A lysine on a surface loop of the target, a histidine phosphatase family protein from Bacillota, sits amid acidic side chains of an 80-residue minibinder. All structures and binding effects described here are computed predictions, not measurements.

Target sequence: MATFYLIRHGKPDYTYGDTHGFIGQGHDFAPLKQDRIKEVIETSKDVRLKNAQIIVASPYTRALQTASIISKETGLEIVVESDIREWQPDLTYQYKNSDEMKGYYKEYIENNGIYPINEKRKWETKEQLKNRVMSVIEKYKEKYDTVIVVAHKMAFQSICDCGDMKPAEIFEATFK

Starting binder: MEEIVRKKRRKFETIAEFADDDDTAEEIRERGVAIAEHVVEEYRRRGEFDAAEAEELERRLEEAIDEVIREFEERQRAKQ

Predicted structure:
């Protein structure tokens, strides 16, 4: 049994992507909003984090930047795990505009994250998301007693009942 | 011009519709304004619009942003 401090990344600033026509992966590059970094700094000082042994972070800029601030405060090393990245609206990374992404998300919600019988879709299913995120949790619960995980709202919702986490929020979870 | 405004209004609507719980109307407006300014500058720089056309595009985009923000604020009040 290990304790996991699940930390949602800080508030991202999408302005550069918005003005440069970034689609799909371009939003993955968004840095943290400068005037919201103080929230991450406050989270990094939470007394619960003092006993953590490692930081496991999503590769998306907003998560790594959050993790770097926590690493600076705690002295902990960061390990990057691609499998704790956010829900994928298109598993092929080929959607061309906001309307396609919006359509995939709406379909995901309407179908409760499950493909229609005998059909496949481009969006990541609830089970696919849960399986890849849990594979990371299981990897680290075997190595450590207390782990910090910096990742995303839907990724965390796939593995526990953490609710509608705010940017930089900590949720304490236990996995056996 | 009308096609440009229509496409950008849809982008403003998407931003507002998928706003995080802690996004404020002001933050959503800031994103809309940045997009509008960029679009106006691009059409001017490419020589597709003269100064009067650029001013009109800006007015139309600002109007679209205002409408989207009004709708967003109405939705947020309904959640109380």
């Amino acid at each position: 049994m290990a304790t996991f401090y699940l930390i949602r990344h800080g508030k991202p600033d999408y302005t550069y992507g918005d003005t440069h026509g970034f689609i799909g992966q371009g939003h993955d590059f968004a840095p943290l909003k400068q005037d919201r970094i103080k929230e991450v700094i406050e989270t990094s000082k939470d007394v619960r984090l003092k006993n953590a042994q490692i930081i496991v972070a999503s590769p998306y800029t907003r998560a790594l930047q959050t993790a770097s601030i926590i690493s600076k405060e705690t002295g902990l090393e960061i390990v990057v795990e691609s499998d704790i990245r956010e829900w994928q609206p298109d598993l092929t990374y080929q959607y061309k505009n906001s309307d396609e992404m919006k359509g995939y998300y709406k379909e995901y919600i309407e179908n409760n994250g499950i493909y229609p019988i005998n059909e496949k879709r481009k969006w990541e299913t609830k089970e696919q998301l849960k399986n890849r995120v849990m594979s990371v949790i299981e990897k680290y619960k075997e190595k450590y007693d207390t782990v910090i995980v910096v990742a995303h709202k839907m990724a965390f919702q796939s593995i526990c009942d953490c609710g509608d986490m705010k940017p930089a929020e900590i949720f304490e979870a236990t996995f056996k | 011009m009308e096609e440009i405004v229509r496409k950008k209004r849809r982008k403003f609507e998407t931003i507002a519709e998928f706003a995080d719980d802690d996004d404020t109307a002001e933050e959503i407006r800031e994103r809309g304004v940045a997009i509008a300014e960029h679009v106006v500058e691009e059409y001017r720089r490419r020589g597709e619009f003269d100064a009067a056309e650029a001013e009109e595009l800006e007015r139309r985009l600002e109007e679209a942003i205002d409408e989207v923000i009004r709708e967003f604020e109405e939705r947020q009040r309904a959640k109380q």

That lysine is target K11, and it forms salt bridges with binder D22, D23 and E27. The binder's first helix lies against target S98, D99, K102 and Y105, and its second against Y14, T15, D18 and T19. The acidic loop between the helices meets target R8, K11, R36 and K153. Each variant is made from the current lead, initially the starting binder.

## Position 23

According to the structural model, D to E at position 23 decreases binding. In the binder's loop, D23 pairs with target K11. Glutamate keeps the charge but adds a carbon, so reach may matter here, although the variant cannot be placed reliably enough to tell. D23 stays.

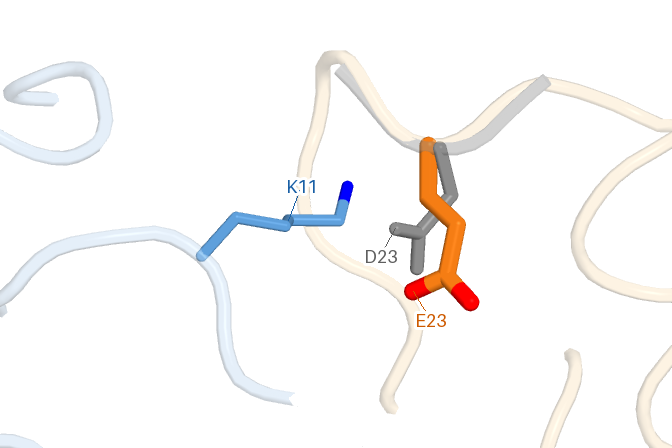
D to E at position 23 beside target K11, with the old side chain gray, the new one orange and target residues blue. Only one of the repeated predictions is pictured each time, with dashes for its possible hydrogen bonds; the text goes by what most predictions agree on, which may be fewer bonds.

## Positions 14 and 18

Scoring places T to I at position 14 with F to M at position 18 above the current lead. On the first helix, T14 touches target S98, whereas I14 also reaches D99 and K102. M18 keeps the phenylalanine's contacts with target K102 and Y105. Binder R10 now rests against target D99, though it also nears the like-charged K102.

Broader packing against the carbon portions of these side chains plausibly helps, but neither mutation can be credited alone. Both are carried forward.

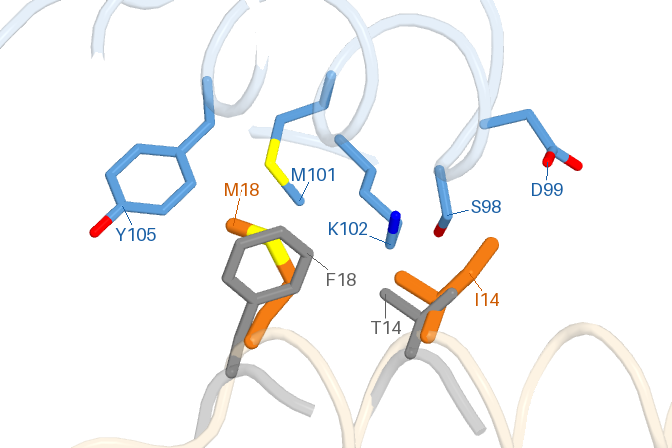
T to I at position 14 and F to M at position 18, with target S98, D99, M101, K102 and Y105.

## Position 27

With E to W at position 27, the predicted interaction is greatly weakened. E27, on the second helix, bridges to target K11 and R36. Tryptophan puts a bulky, uncharged ring at this basic patch, probably a poor match, and no dependable bound arrangement emerges. The mutation is dropped.

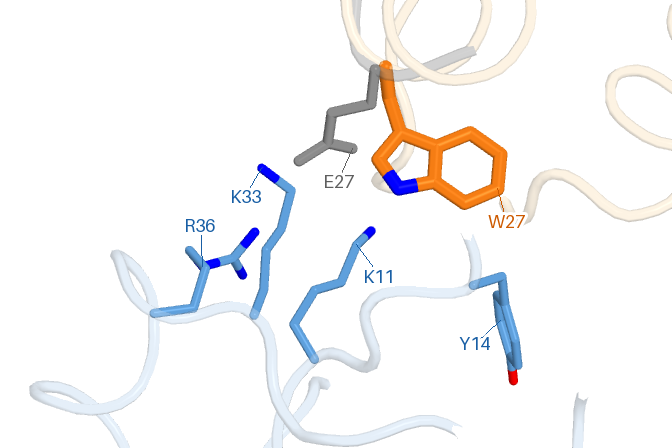
E to W at position 27, overlaid on the lead's pose near target K11, Y14, K33 and R36.

## Positions 15 and 17

In the model, I to V at position 15 with E to D at position 17 decreases binding. Both shorten first-helix side chains. I15 grazes target D18, while V15 makes no lasting contact; D17 preserves the salt bridge and packing with target K102. Binder R10 also loses its packing against target D99, suggesting a looser fit. Neither mutation is kept.

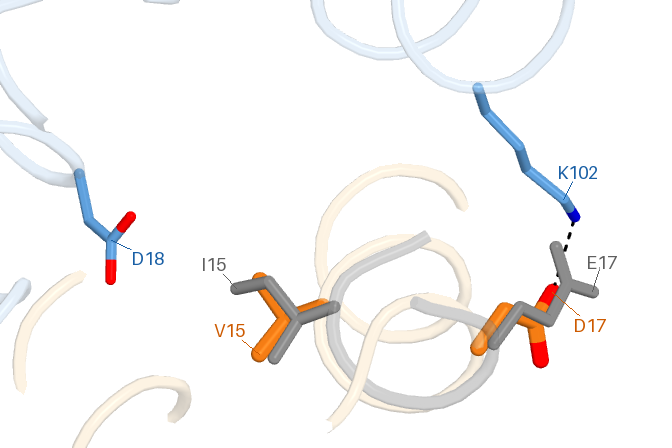
I to V at position 15 and E to D at position 17, with target D18 and K102.

## Positions 22 and 30

Scoring puts D to S at position 22 with E to K at position 30 far below the current lead. Binder D22 pairs with target K11 and R36 and lies against P167, while E30 on the second helix pairs with target K33. The variant's placement is uncertain, but removing one negative charge and reversing another probably costs attraction to this basic surface. The lead stands.

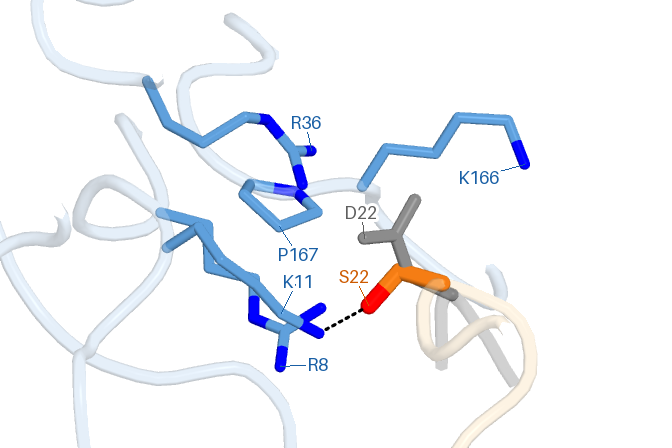
D to S at position 22, with target K11, R36 and P167.

## Positions 15 and 22

With I to H at position 15 and D to R at position 22, the modelled interaction is much weaker. No reliable complex shows what replaces the light touch of I15 on target D18, or the salt bridges of D22. Repulsion between the new arginine and target K11 and R36 is plausible, though histidine may contribute. Both are discarded.

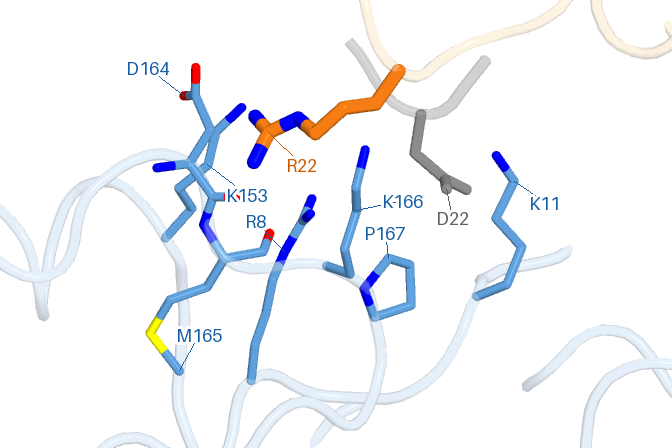
D to R at position 22, overlaid on the lead's pose near target R8, K11, K166 and P167.

## Position 20

According to the model, D to N at position 20 decreases binding. Loop residue D20 forms salt bridges with target R8 and K153, which the similarly sized but neutral asparagine only brushes. Binder D22 trades target R36 for R8, and binder R10 loses its packing on target D99. The charge seems to be what matters, and D20 is retained.

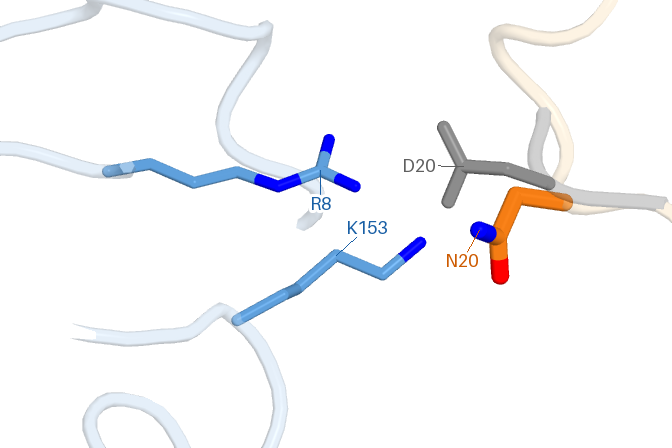
D to N at position 20, with target R8 and K153.

## Position 21

Scoring places D to S at position 21 above the current lead. Unlike its loop neighbours, D21 sits near another acid, target D164. Serine replaces that likely repulsion with a hydrogen bond to the same residue, and it is carried forward. Even on a largely basic surface, each acid is worth checking against its own partner.

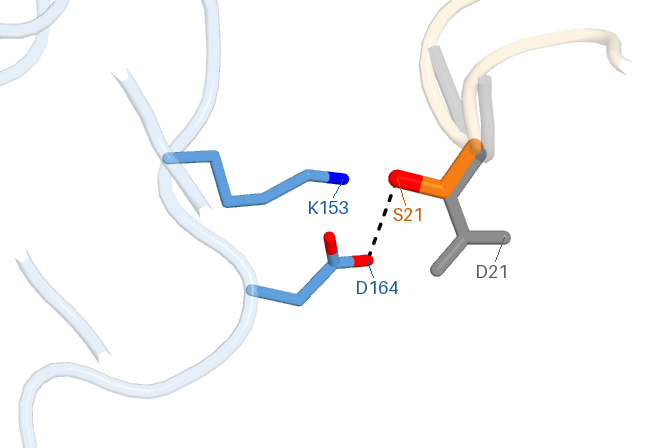
D to S at position 21, with target K153 and D164.

## Positions 12 and 27

With F to M at position 12 and E to D at position 27, the predicted interaction is strengthened. Position 12, on the first helix, has no consistent target contact before or after. D27 keeps the salt bridge to target K11 but gives up the one to R36. These contacts do not explain the gain. Both mutations join the lead.

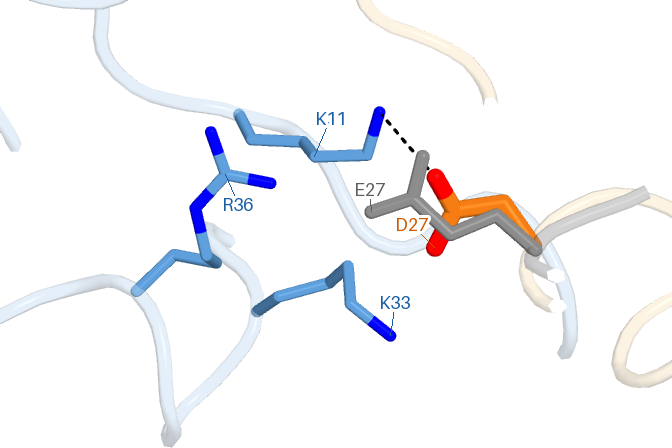
E to D at position 27, with target K11, K33 and R36.

## Positions 22 and 30 again

In the model, D to E at position 22 with E to W at position 30 decreases binding. E22 keeps the contacts with target K11, R36 and P167. W30 lies against target D13, T15 and K33 but cannot form the salt bridge to K33. The added packing may not repay that loss, or the longer E22 may fit less well. Neither is adopted.

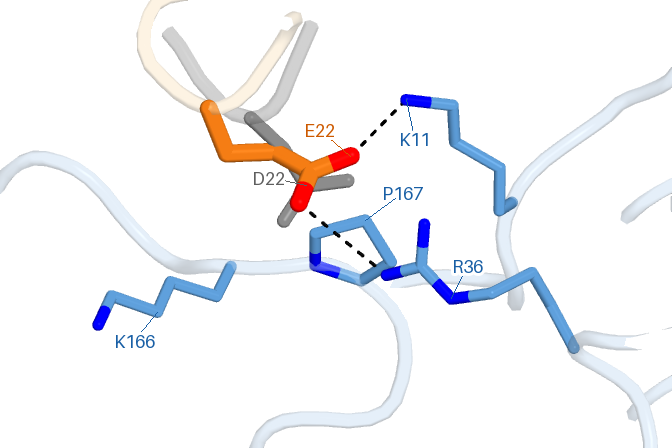
D to E at position 22, with target K11, R36, K166 and P167.

## Positions 22 and 34

Scoring ranks D to P at position 22 with A to K at position 34 far below the current lead. Proline loses the aspartate's hold on target K11, R36 and P167. On the second helix, K34 keeps alanine's contact with target T15 and adds a hydrogen bond, but approaches the positive target K33.

The binder shifts, M18 loses its packing against target K102 and Y105, and D20 loses its bridge to target R8. This wider disruption probably contributes, and the lead is unchanged.

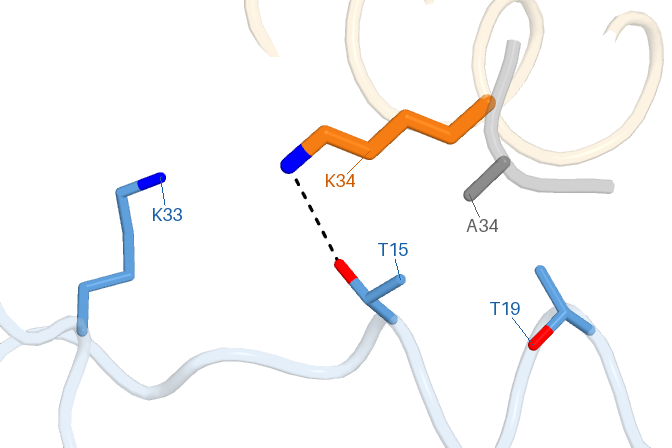
A to K at position 34, with target T15, T19 and K33.

## Positions 18 and 22

With M to R at position 18 and D to E at position 22, the computed interaction is greatly weakened. In the current lead, M18 nestles against target M101, K102 and Y105. Arginine only skims M101 and K102, perhaps repelled by the lysine. E22 holds target R36 and P167 but loses K11, so either mutation could be responsible. Both are dropped.

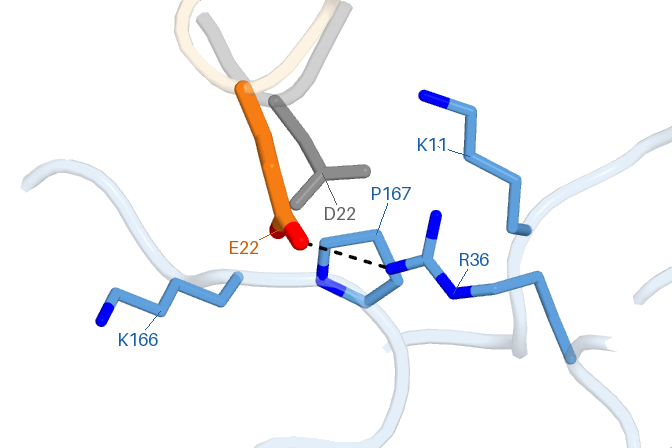
D to E at position 22, shown against target K11, R36, K166 and P167.

## Positions 27 and 31

According to the model, D to I at position 27 with R to L at position 31 sharply decreases binding. Binder D27 pairs with target K11, while binder R31 pairs with target D18 and leans on Y14. Hydrocarbon side chains can supply neither salt bridge, a likely cause, although the variant's bound geometry is uncertain. The charged residues stay.

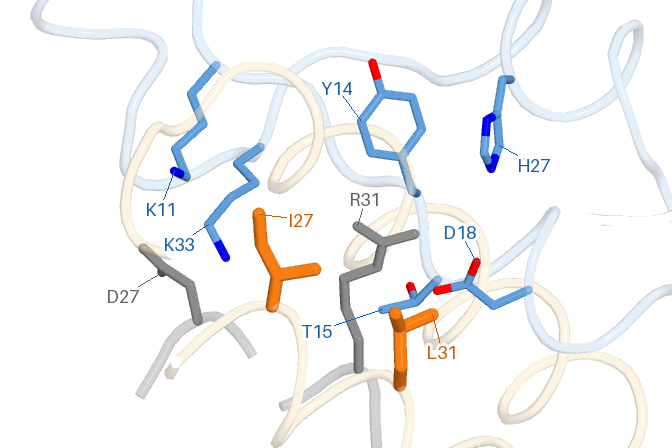
D to I at position 27 and R to L at position 31, overlaid on the lead's pose near target K11, Y14 and D18.

## Position 20 again

Scoring places D to N at position 20, now made alongside M12, S21 and D27, far below the current lead. The salt bridges to target R8 and K153 again fade to glancing contacts, and binder D22 again switches from target R36 to R8. A new hydrogen bond from binder S21 to target K153 apparently cannot compensate. D20 remains.

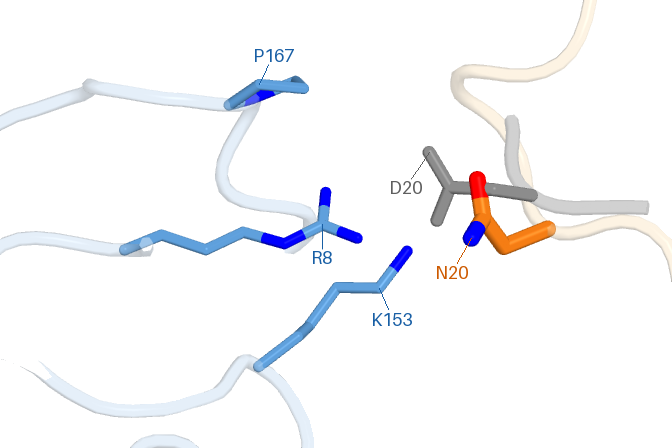
D to N at position 20, with target R8, K153 and P167.

## Positions 22 and 35

With D to K at position 22 and I to G at position 35, the predicted interaction is far weaker. Lysine reverses the charge facing target K11 and R36. Glycine removes the side chain resting on target D18 and may destabilize the second helix. Without a trustworthy bound structure, both explanations are tentative. The lead is kept.

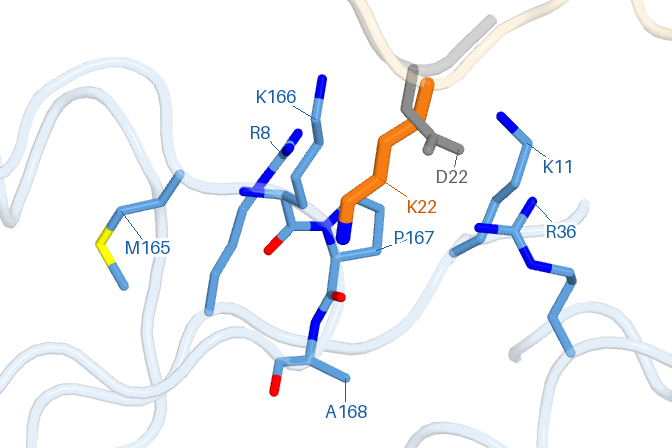
D to K at position 22, overlaid on the lead's pose near target R8, K11, R36 and P167.

## Positions 18 and 30

In the model, M to L at position 18 with E to D at position 30 leaves binding about the same. Leucine covers target M101, K102 and Y105 as methionine does, while the shorter D30 loses the bridge to target K33. Either that bridge matters little or leucine offsets its loss. The lead keeps M18 and E30.

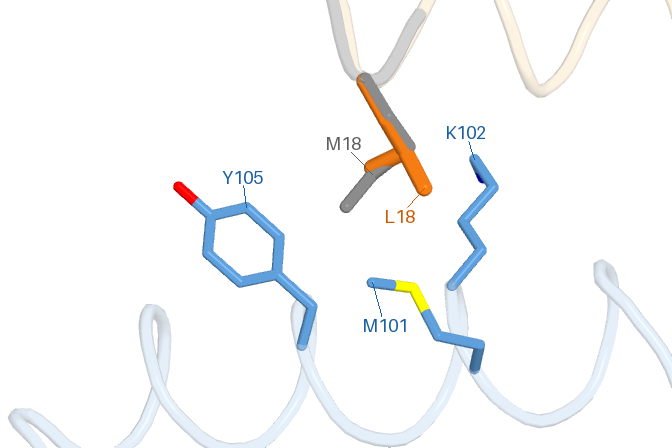
M to L at position 18, with target M101, K102 and Y105.

## What the target favors

The best design carries M12, I14, M18, S21 and D27. It is predicted to bind far better than the starting binder, with a confidently modelled interface.

Final binder: MEEIVRKKRRKMEIIAEMADSDDTAEDIRERGVAIAEHVVEEYRRRGEFDAAEAEELERRLEEAIDEVIREFEERQRAKQ

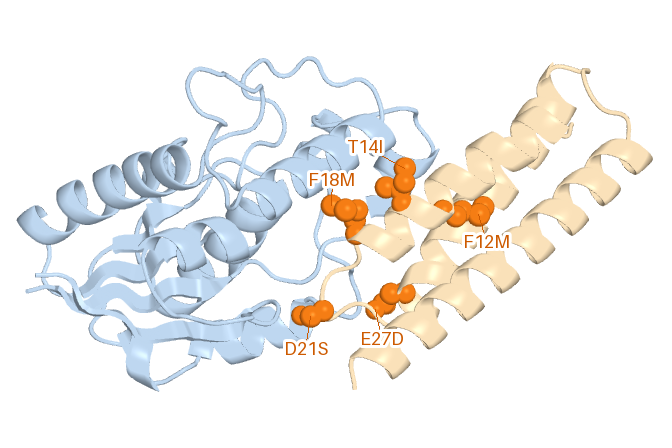
The final complex, with the target pale blue, the binder pale orange and side chains that differ from the start as orange spheres.

The predictions favor aspartates in the binder's loop: D20 for target R8 and K153, D22 for target K11 and R36, and D23 for target K11. Position 21 faces target D164 and does better as a neutral, hydrogen-bonding serine. On the first helix, they favor nonpolar side chains against the target surface from S98 to Y105, with isoleucine at 14 and methionine or possibly leucine at 18, though this evidence comes from paired mutations.

On the second helix, the favored design keeps an acid at 27 for target K11, E30 for target K33 and R31 for target D18, while A34, I35 and H38 rest on target T15, D18 and T19. The predictions argue against neutralizing D20, lengthening D23 or putting a bulky hydrophobic residue at 27. Every variant that replaces D22 also fares worse, including those that add positive charge at 18, 22, 30 or 34, although each carries two mutations that may share the blame.